# Recognizing a strand edge and its hydrophobic flank on a response regulator

An exposed β-strand poses a double problem for a binder. Its backbone needs precisely placed hydrogen-bond partners, while the nonpolar side chains around it need a complementary surface. Such a site was presented by the ANTAR domain-containing response regulator from an unclassified Mesotoga, paired here with an 82-residue minibinder.

Target sequence: MDNSLNILIAEDEYIVLRGLKETLIGLGHNVIGEAMDGETFVKLALEKDPDLLIVDINLPALSGIEAIERIGKVKLVPSIIVTGYSSEETVKRANSAG

Starting binder: QRYELPWVDVPADVTVRAYDADGRPLPVEREGGRVRLSYDDPAPASRRRLGRLLIVFPEGADTAEQRRAIIAILRAILEFLR

The two are predicted to dock like this:
């Protein structure tokens, strides 16, 4: 009950997305939505009531950082932003955006 | 008023950065293969001030290792998300 989070996840590779989802569910959390692109991720985040966002920075259509920035204009949701590596500018933008 | 999370096993080549809800950096300590986040919480009711957490994996990182690091960090911050 009180250790369960409603989590929204976004990753552009299905195998990675499925693995993360299965692991989170195994820990007792609820994966209330999944996205493989940034536009879908923003839509789901605004439609649902997530406790936590887990998002890959590199998403098609809209980057994970841009998605988090858009969501943040409407609601505050704690976020874990993940990247396989990134350019200095991408890391710098993530630091500045919070 | 400062809270330190438990040490989290995170491979030395994985970077972790943390920010509060206002976008200000939160301290992150690293000792080789582990990290520790600190969080300013002026009262217990404000524990949900963690805003964002950035995890940077090296190119070619094993997806199982990535999941383990994410989960270890999530477990450590869970009480600060409530």
């Amino acid at each position: 009950m009180d250790n369960s989070l409603n989590i929204l996840i976004a990753e552009d590779e299905y195998i990675v997305l499925r693995g993360l989802k299965e692991t989170l569910i195994g820990l007792g959390h609820n994966v209330i939505g999944e996205a493989m692109d940034g536009e879908t991720f923003v839509k789901l985040a605004l439609e649902k009531d997530p406790d936590l966002l887990i998002v890959d920075i590199n998403l098609p259509a809209l980057s994970g950082i841009e998605a988090i920035e858009r969501i943040g204009k409407v609601k505050l949701v704690p976020s874990i932003i993940v990247t396989g590596y990134s350019s200095e500018e991408t890391v710098k933008r993530a630091n500045s955006a919070g | 008023q400062r809270y330190e999370l438990p040490w989290v096993d995170v491979p030395a080549d994985v970077t972790v950065r943390a920010y509060d809800a206002d976008g200000r950096p939160l301290p992150v300590e690293r000792e080789g293969g582990r990290v520790r986040l600190s969080y300013d919480d002026p009262a217990p009711a404000s524990r949900r001030r963690l805003g964002r957490l950035l995890i940077v994996f090296p190119e070619g990182a094993d997806t199982a290792e990535q999941r383990r690091a994410i989960i270890a960090i999530l477990r450590a911050i869970l009480e600060f998300l409530r």

All structures and binding outcomes described here were computed, and none was measured.

In the starting model, the binder's fifth strand and the preceding loop paired with the backbone of target S79, I81 and T83. The binder's helix lay alongside, over a largely hydrophobic surface. Each candidate carried two binder edits and was compared with the current lead, the best design up to that point.

## The helix face and the paired strand

The G23A and L74I edits were predicted to compromise affinity for the target. In a binder loop, A23 pressed against target G98, which glycine had only grazed. In the helix, I74 settled against target L52 and I80, where leucine had been loosely engaged. These closer contacts did not explain the decline, and the starting design remained the current lead.

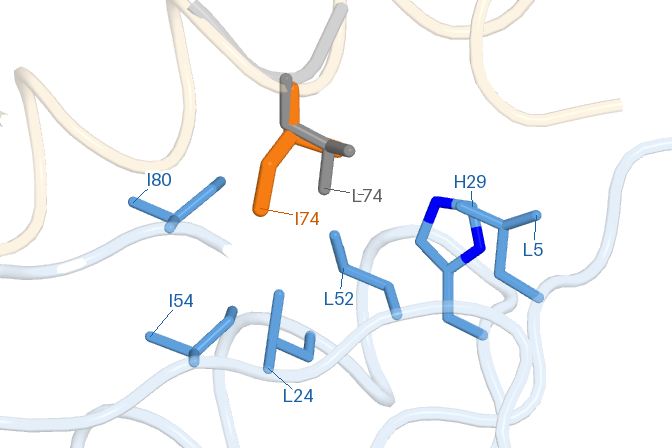
Binder edit L74I near target L5, L24, H29, L52 and I80, with the old side chain gray, the new one orange and target residues blue. The close-ups each come from a single predicted structure, whose polar contacts are dashed; the text goes by what most predictions agree on, which may be fewer bonds.

Introducing L53I and I77V was expected to raise binding greatly. Strand residue I53 kept the backbone hydrogen bonds to target S79 and I81, though not leucine's steady packing on I80. In the helix, V77 reached target I80, whereas I77 had lacked a regular partner. Binder L50, I70 and I73 also gained contacts with target P78, I54 and I80, respectively. The pair may have let the helix seat more closely, and both edits were carried forward.

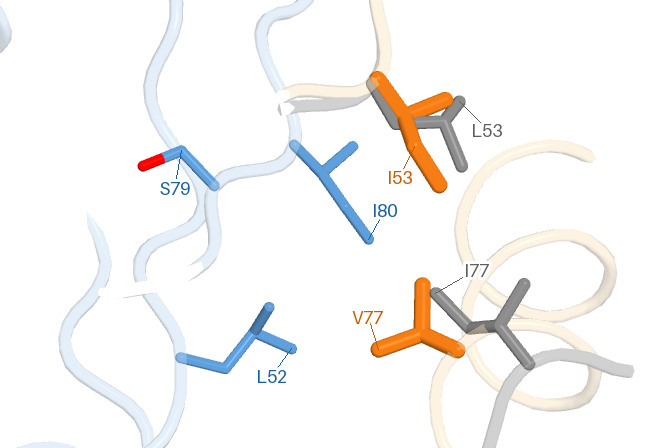
Binder edits L53I and I77V beside target L52, S79 and I80.

For G23Q with I71W, predicted affinity showed a large decline from the current lead. Loop residue Q23 touched target G98. In the helix, I71 had rested on target T23 and L27, but tryptophan retained only T23, and binder R67 and I70 lost contacts too. The indole may have been too bulky, although replacing G23 could also have contributed. Neither edit was kept.

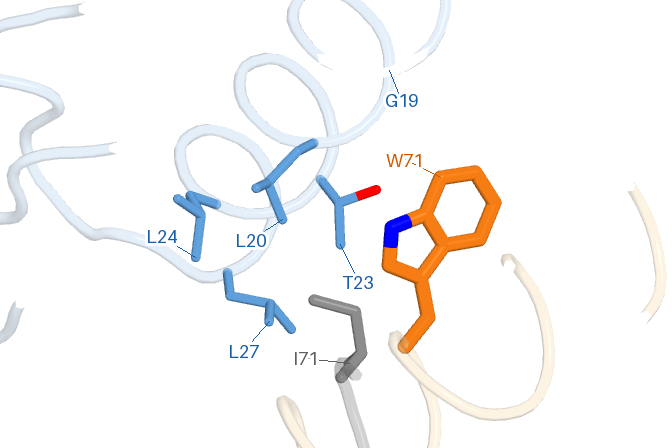
Binder edit I71W facing target L20, T23, L24 and L27.

## The strand and its surroundings

The L50M and E59T edits sharply compromised modelled affinity and were dropped. They lay in the loops at either end of the paired strand. M50 met target P78 as leucine had, and T59, like glutamate, only brushed target G84. Farther away, binder I73 and V77 both lost target I80, suggesting an indirect effect on helix packing.

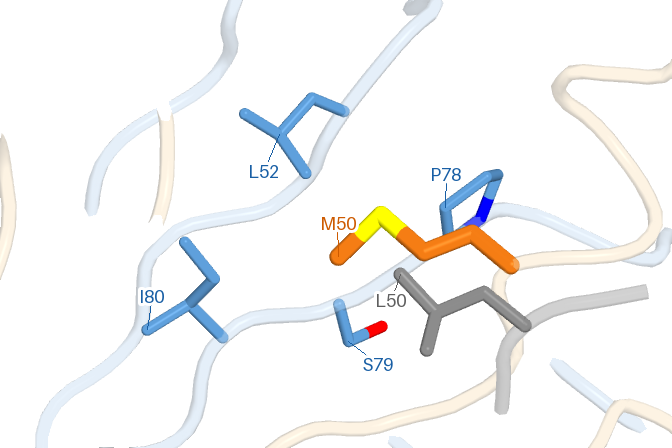
Binder edit L50M beside target L52, P78, S79 and I80.

Introducing I53K and I55T was predicted to lower binding severely, and the candidate was discarded. Both isoleucines had hydrogen-bonded to the target strand through their backbones, with I55 also resting on target I80. The edited binder could not be placed reliably, so its contacts were unknown. A charge and a hydroxyl were plausibly costly to bury on this nonpolar face.

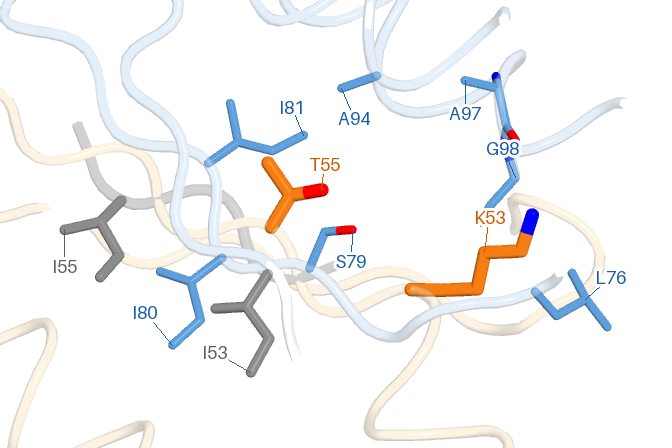
Binder edits I53K and I55T, laid onto the earlier design's pose, near target S79, I80 and I81.

With Y19R and I53M, computed affinity fell far below that of the current lead, which stayed in place. On the binder's second strand, Y19 had lain against target N95, which arginine scarcely reached. M53 preserved the backbone pairing and touched target I80, but binder R52 lost target I81 and binder R67 lost target L20 and T23. Losing either the aromatic ring or the strand-favoring branch of isoleucine could have been responsible.

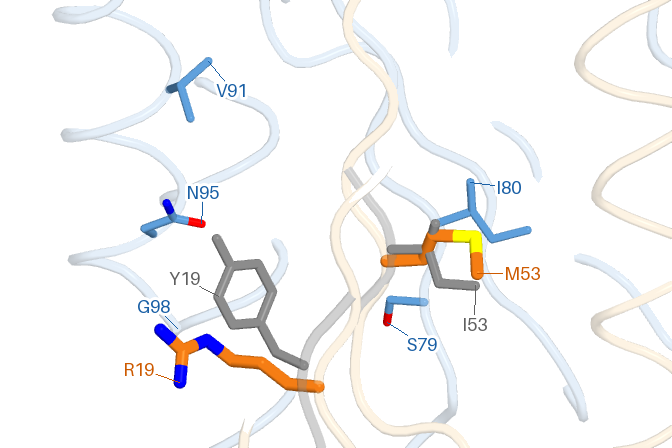
Binder edits I53M and Y19R with target S79, I80, N95 and G98.

## The borders of the hydrophobic patch

The Y19F and L74H edits were predicted to leave affinity about the same. F19 still lay against target N95, suggesting that the tyrosine hydroxyl was dispensable. In the helix, H74 replaced leucine's glancing contacts with packing and a hydrogen bond to target H29. The cost of desolvating histidine may have offset that bond, and the pair was not adopted.

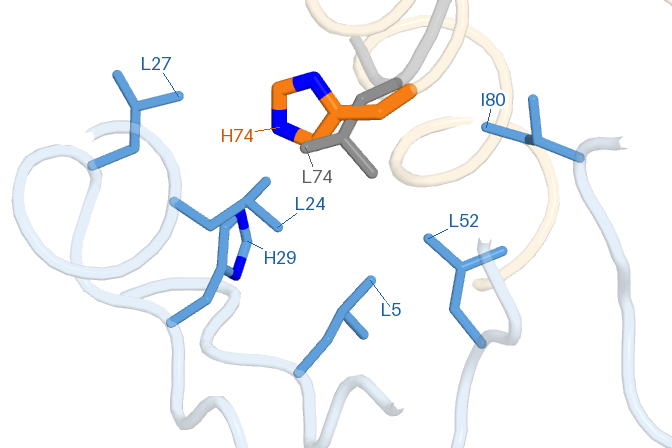
Binder edit L74H among target L5, L24, L27, H29 and L52.

Introducing G51Y and T63Y left modelled binding essentially intact. Loop residue Y51 retained glycine's backbone bond to target S79, spread across L76, V77 and P78, and hydrogen-bonded to the V77 backbone. Helix residue Y63 met target V16 as threonine had. Binder L50, R52 and I73 each lost a contact, however, so gains and losses may have cancelled. The current lead was unchanged.

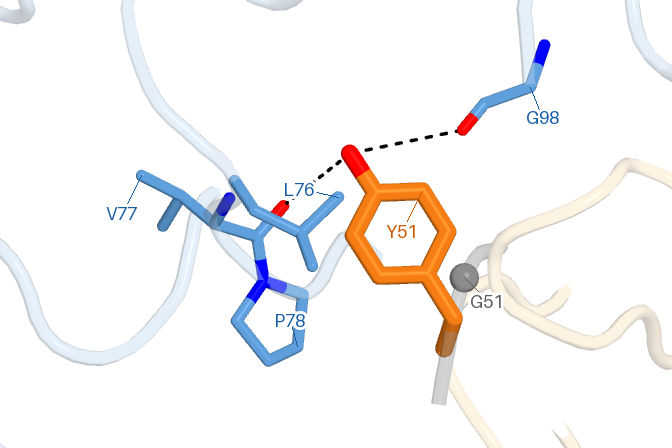
Binder edit G51Y beside target L76, V77 and P78.

For R52K with I73V, predicted affinity showed no real departure from the current lead. Strand residue R52 had touched target I68, I81, A97 and G98 and hydrogen-bonded to the backbones of the last two. Lysine kept only target I81, while V73 preserved the helix contact with target I80. Arginine's network was perhaps worth less than its extent suggested. Neither edit was retained.

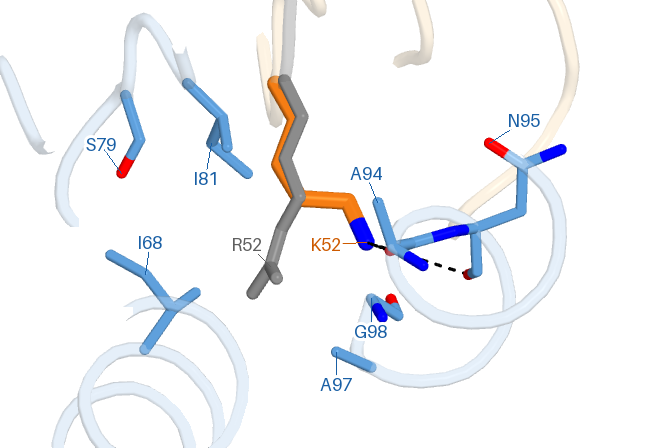
Binder edit R52K near target I68, I81, A97 and G98.

The L74A and R75N edits boosted predicted affinity, and both entered the current lead. Like leucine, A74 made only marginal contact from the helix. Its neighbor N75 hydrogen-bonded to target H29, whereas arginine had had no stable partner. Binder loop residue R48 also gained a salt bridge to target D51 and packing on L76. These additions apparently outweighed the nonpolar contacts lost by binder L50, I70 and I71, though neither edit could be credited alone.

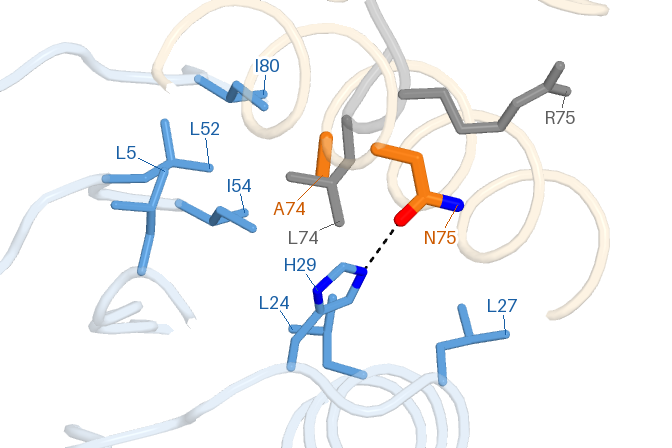
Binder edits L74A and R75N near target L24, L27, H29, L52 and I80.

## The flanks of the strand and the end of the helix

Introducing Q1H and I73T was expected to lower binding greatly, and the pair was set aside. Binder residue 1 had no steady target contact in either form. T73 still touched target I80, but brought a hydroxyl to a contact previously made by hydrocarbon. That mismatch, together with the loss of binder R48's salt bridge, offered a plausible explanation.

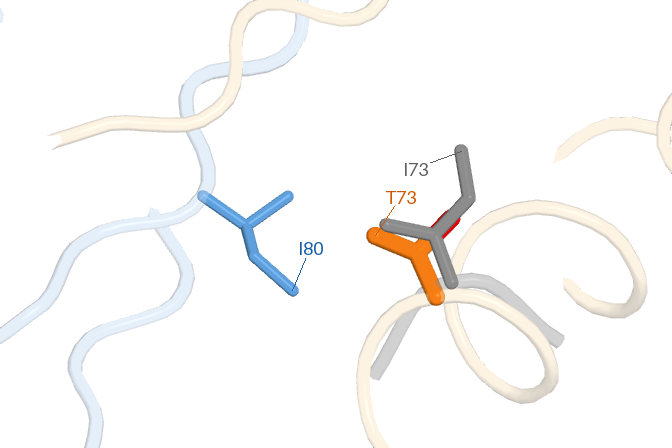
Binder edit I73T beside target I80.

With R52P and L78Q, computed affinity declined from the current lead, and neither edit was kept. Proline touched target I81 and G98 but lacked arginine's hydrogen bonds. Near the helix end, L78 had nestled among target L5, I7, H29 and L52. Glutamine kept only L5 of these, adding packing and a backbone-directed hydrogen bond at target N3. Binder R48's salt bridge also disappeared, leaving several possible causes.

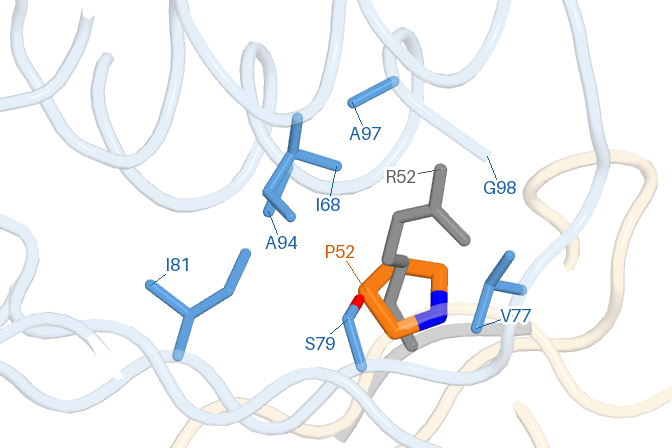
Binder edit R52P near target I68, I81, A97 and G98.

The Y19I and I73Y edits severely compromised predicted affinity and were rejected. Y19 had covered target N95 and I73 had met target I80, but no dependable arrangement emerged for the edited complex. Crowding by tyrosine at 73 or loss of the ring at 19 was conceivable, with no contacts to decide between them.

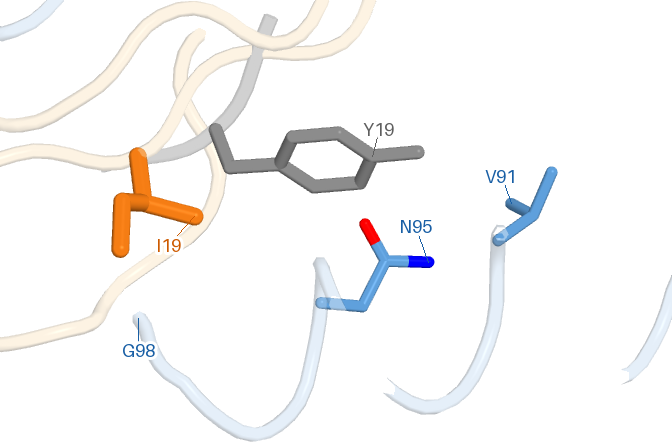
Binder edit Y19I with target V91, N95 and G98.

## The two ends of the paired strand

Introducing R52P and V56T lowered modelled binding, so the current lead stood. Of arginine's partners, P52 retained only target G98, and binder R48 lost packing as well. At the strand's other end, T56 matched valine's contacts with target T83, Y85 and S86. Proline, which generally suits β-strands poorly, was a reasonable suspect, but its effect was not isolated.

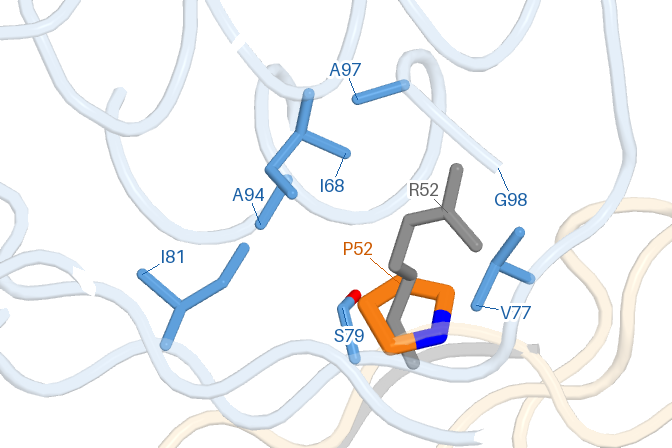
Binder edit R52P beside target S79, I81, A94, A97 and G98.

For V56T with L78Q, predicted affinity fell below that of the current lead, and the pair was dropped. T56 kept target T83 and Y85 while exchanging S86 for E88. Q78 again gave up target I7, H29 and L52 for N3, and binder R48 lost its salt bridge. Both edits made nonpolar contact residues polar, and new hydrogen bonds, including one between binder F57 and target Y85, apparently did not compensate.

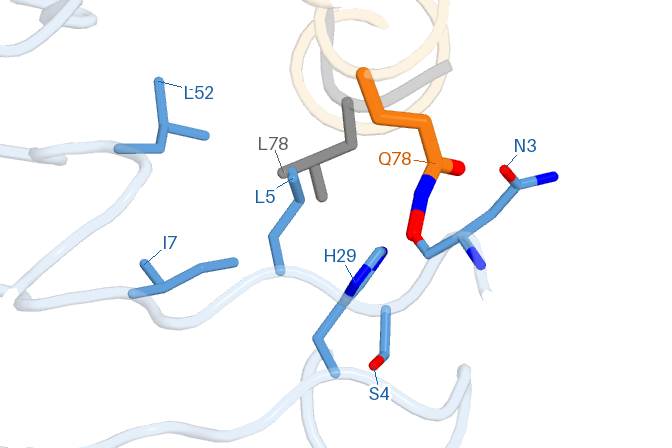
Binder edit L78Q among target N3, L5, I7, H29 and L52.

The R48M and R52K edits compromised computed affinity and were not adopted. Methionine lost the salt bridge to target D51 and the packing on L76 and P78. K52 touched target I81 and A97 without arginine's hydrogen bonds. Because R52K had been tolerated earlier, R48M seemed the likelier cause, although that earlier candidate had a different background.

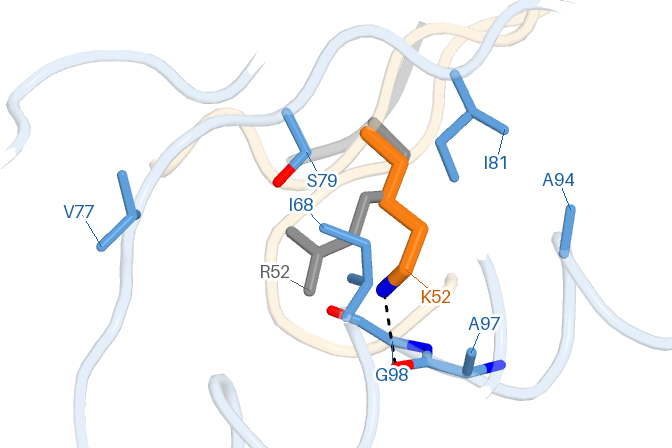
Binder edit R52K near target I68, I81, A94, A97 and G98.

## The interface as a whole

The best design combined L53I, L74A, R75N and I77V and was predicted to bind far better than the starting binder.

Final sequence: QRYELPWVDVPADVTVRAYDADGRPLPVEREGGRVRLSYDDPAPASRRRLGRILIVFPEGADTAEQRRAIIAIANAVLEFLR

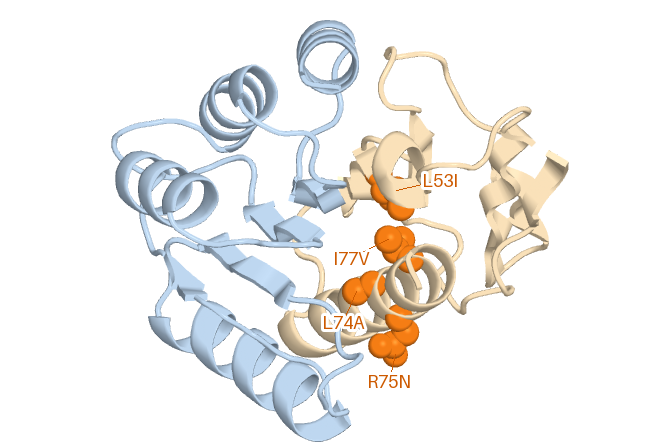
The whole final complex, with the target pale blue, the binder pale orange and side chains that differ from the start as orange spheres.

The predictions favored a binder that paired G51, I53, I55 and F57 with the backbone of target S79, I81 and T83, using nonpolar, β-branched side chains at 53, 55 and 56. On the helix, they favored aliphatic residues of moderate size: isoleucine at 71, isoleucine or valine at 73, valine at 77 and leucine at 78. Around that core, the preferred binder residues were R48 opposite target D51, A74 with N75 near target H29, an aromatic ring at 19, and arginine or perhaps lysine at 52.

The predictions disfavored candidates with polar replacements at 53, 55, 56, 73 or 78, large aromatics at 71 or 73, methionine at 48, 50 or 53, proline at 52, or a side chain added at G23. Because edits came in pairs, each single-position preference remained an inference. Overall, the models favored keeping strand, helix and loop seated together over adding contacts at any one residue.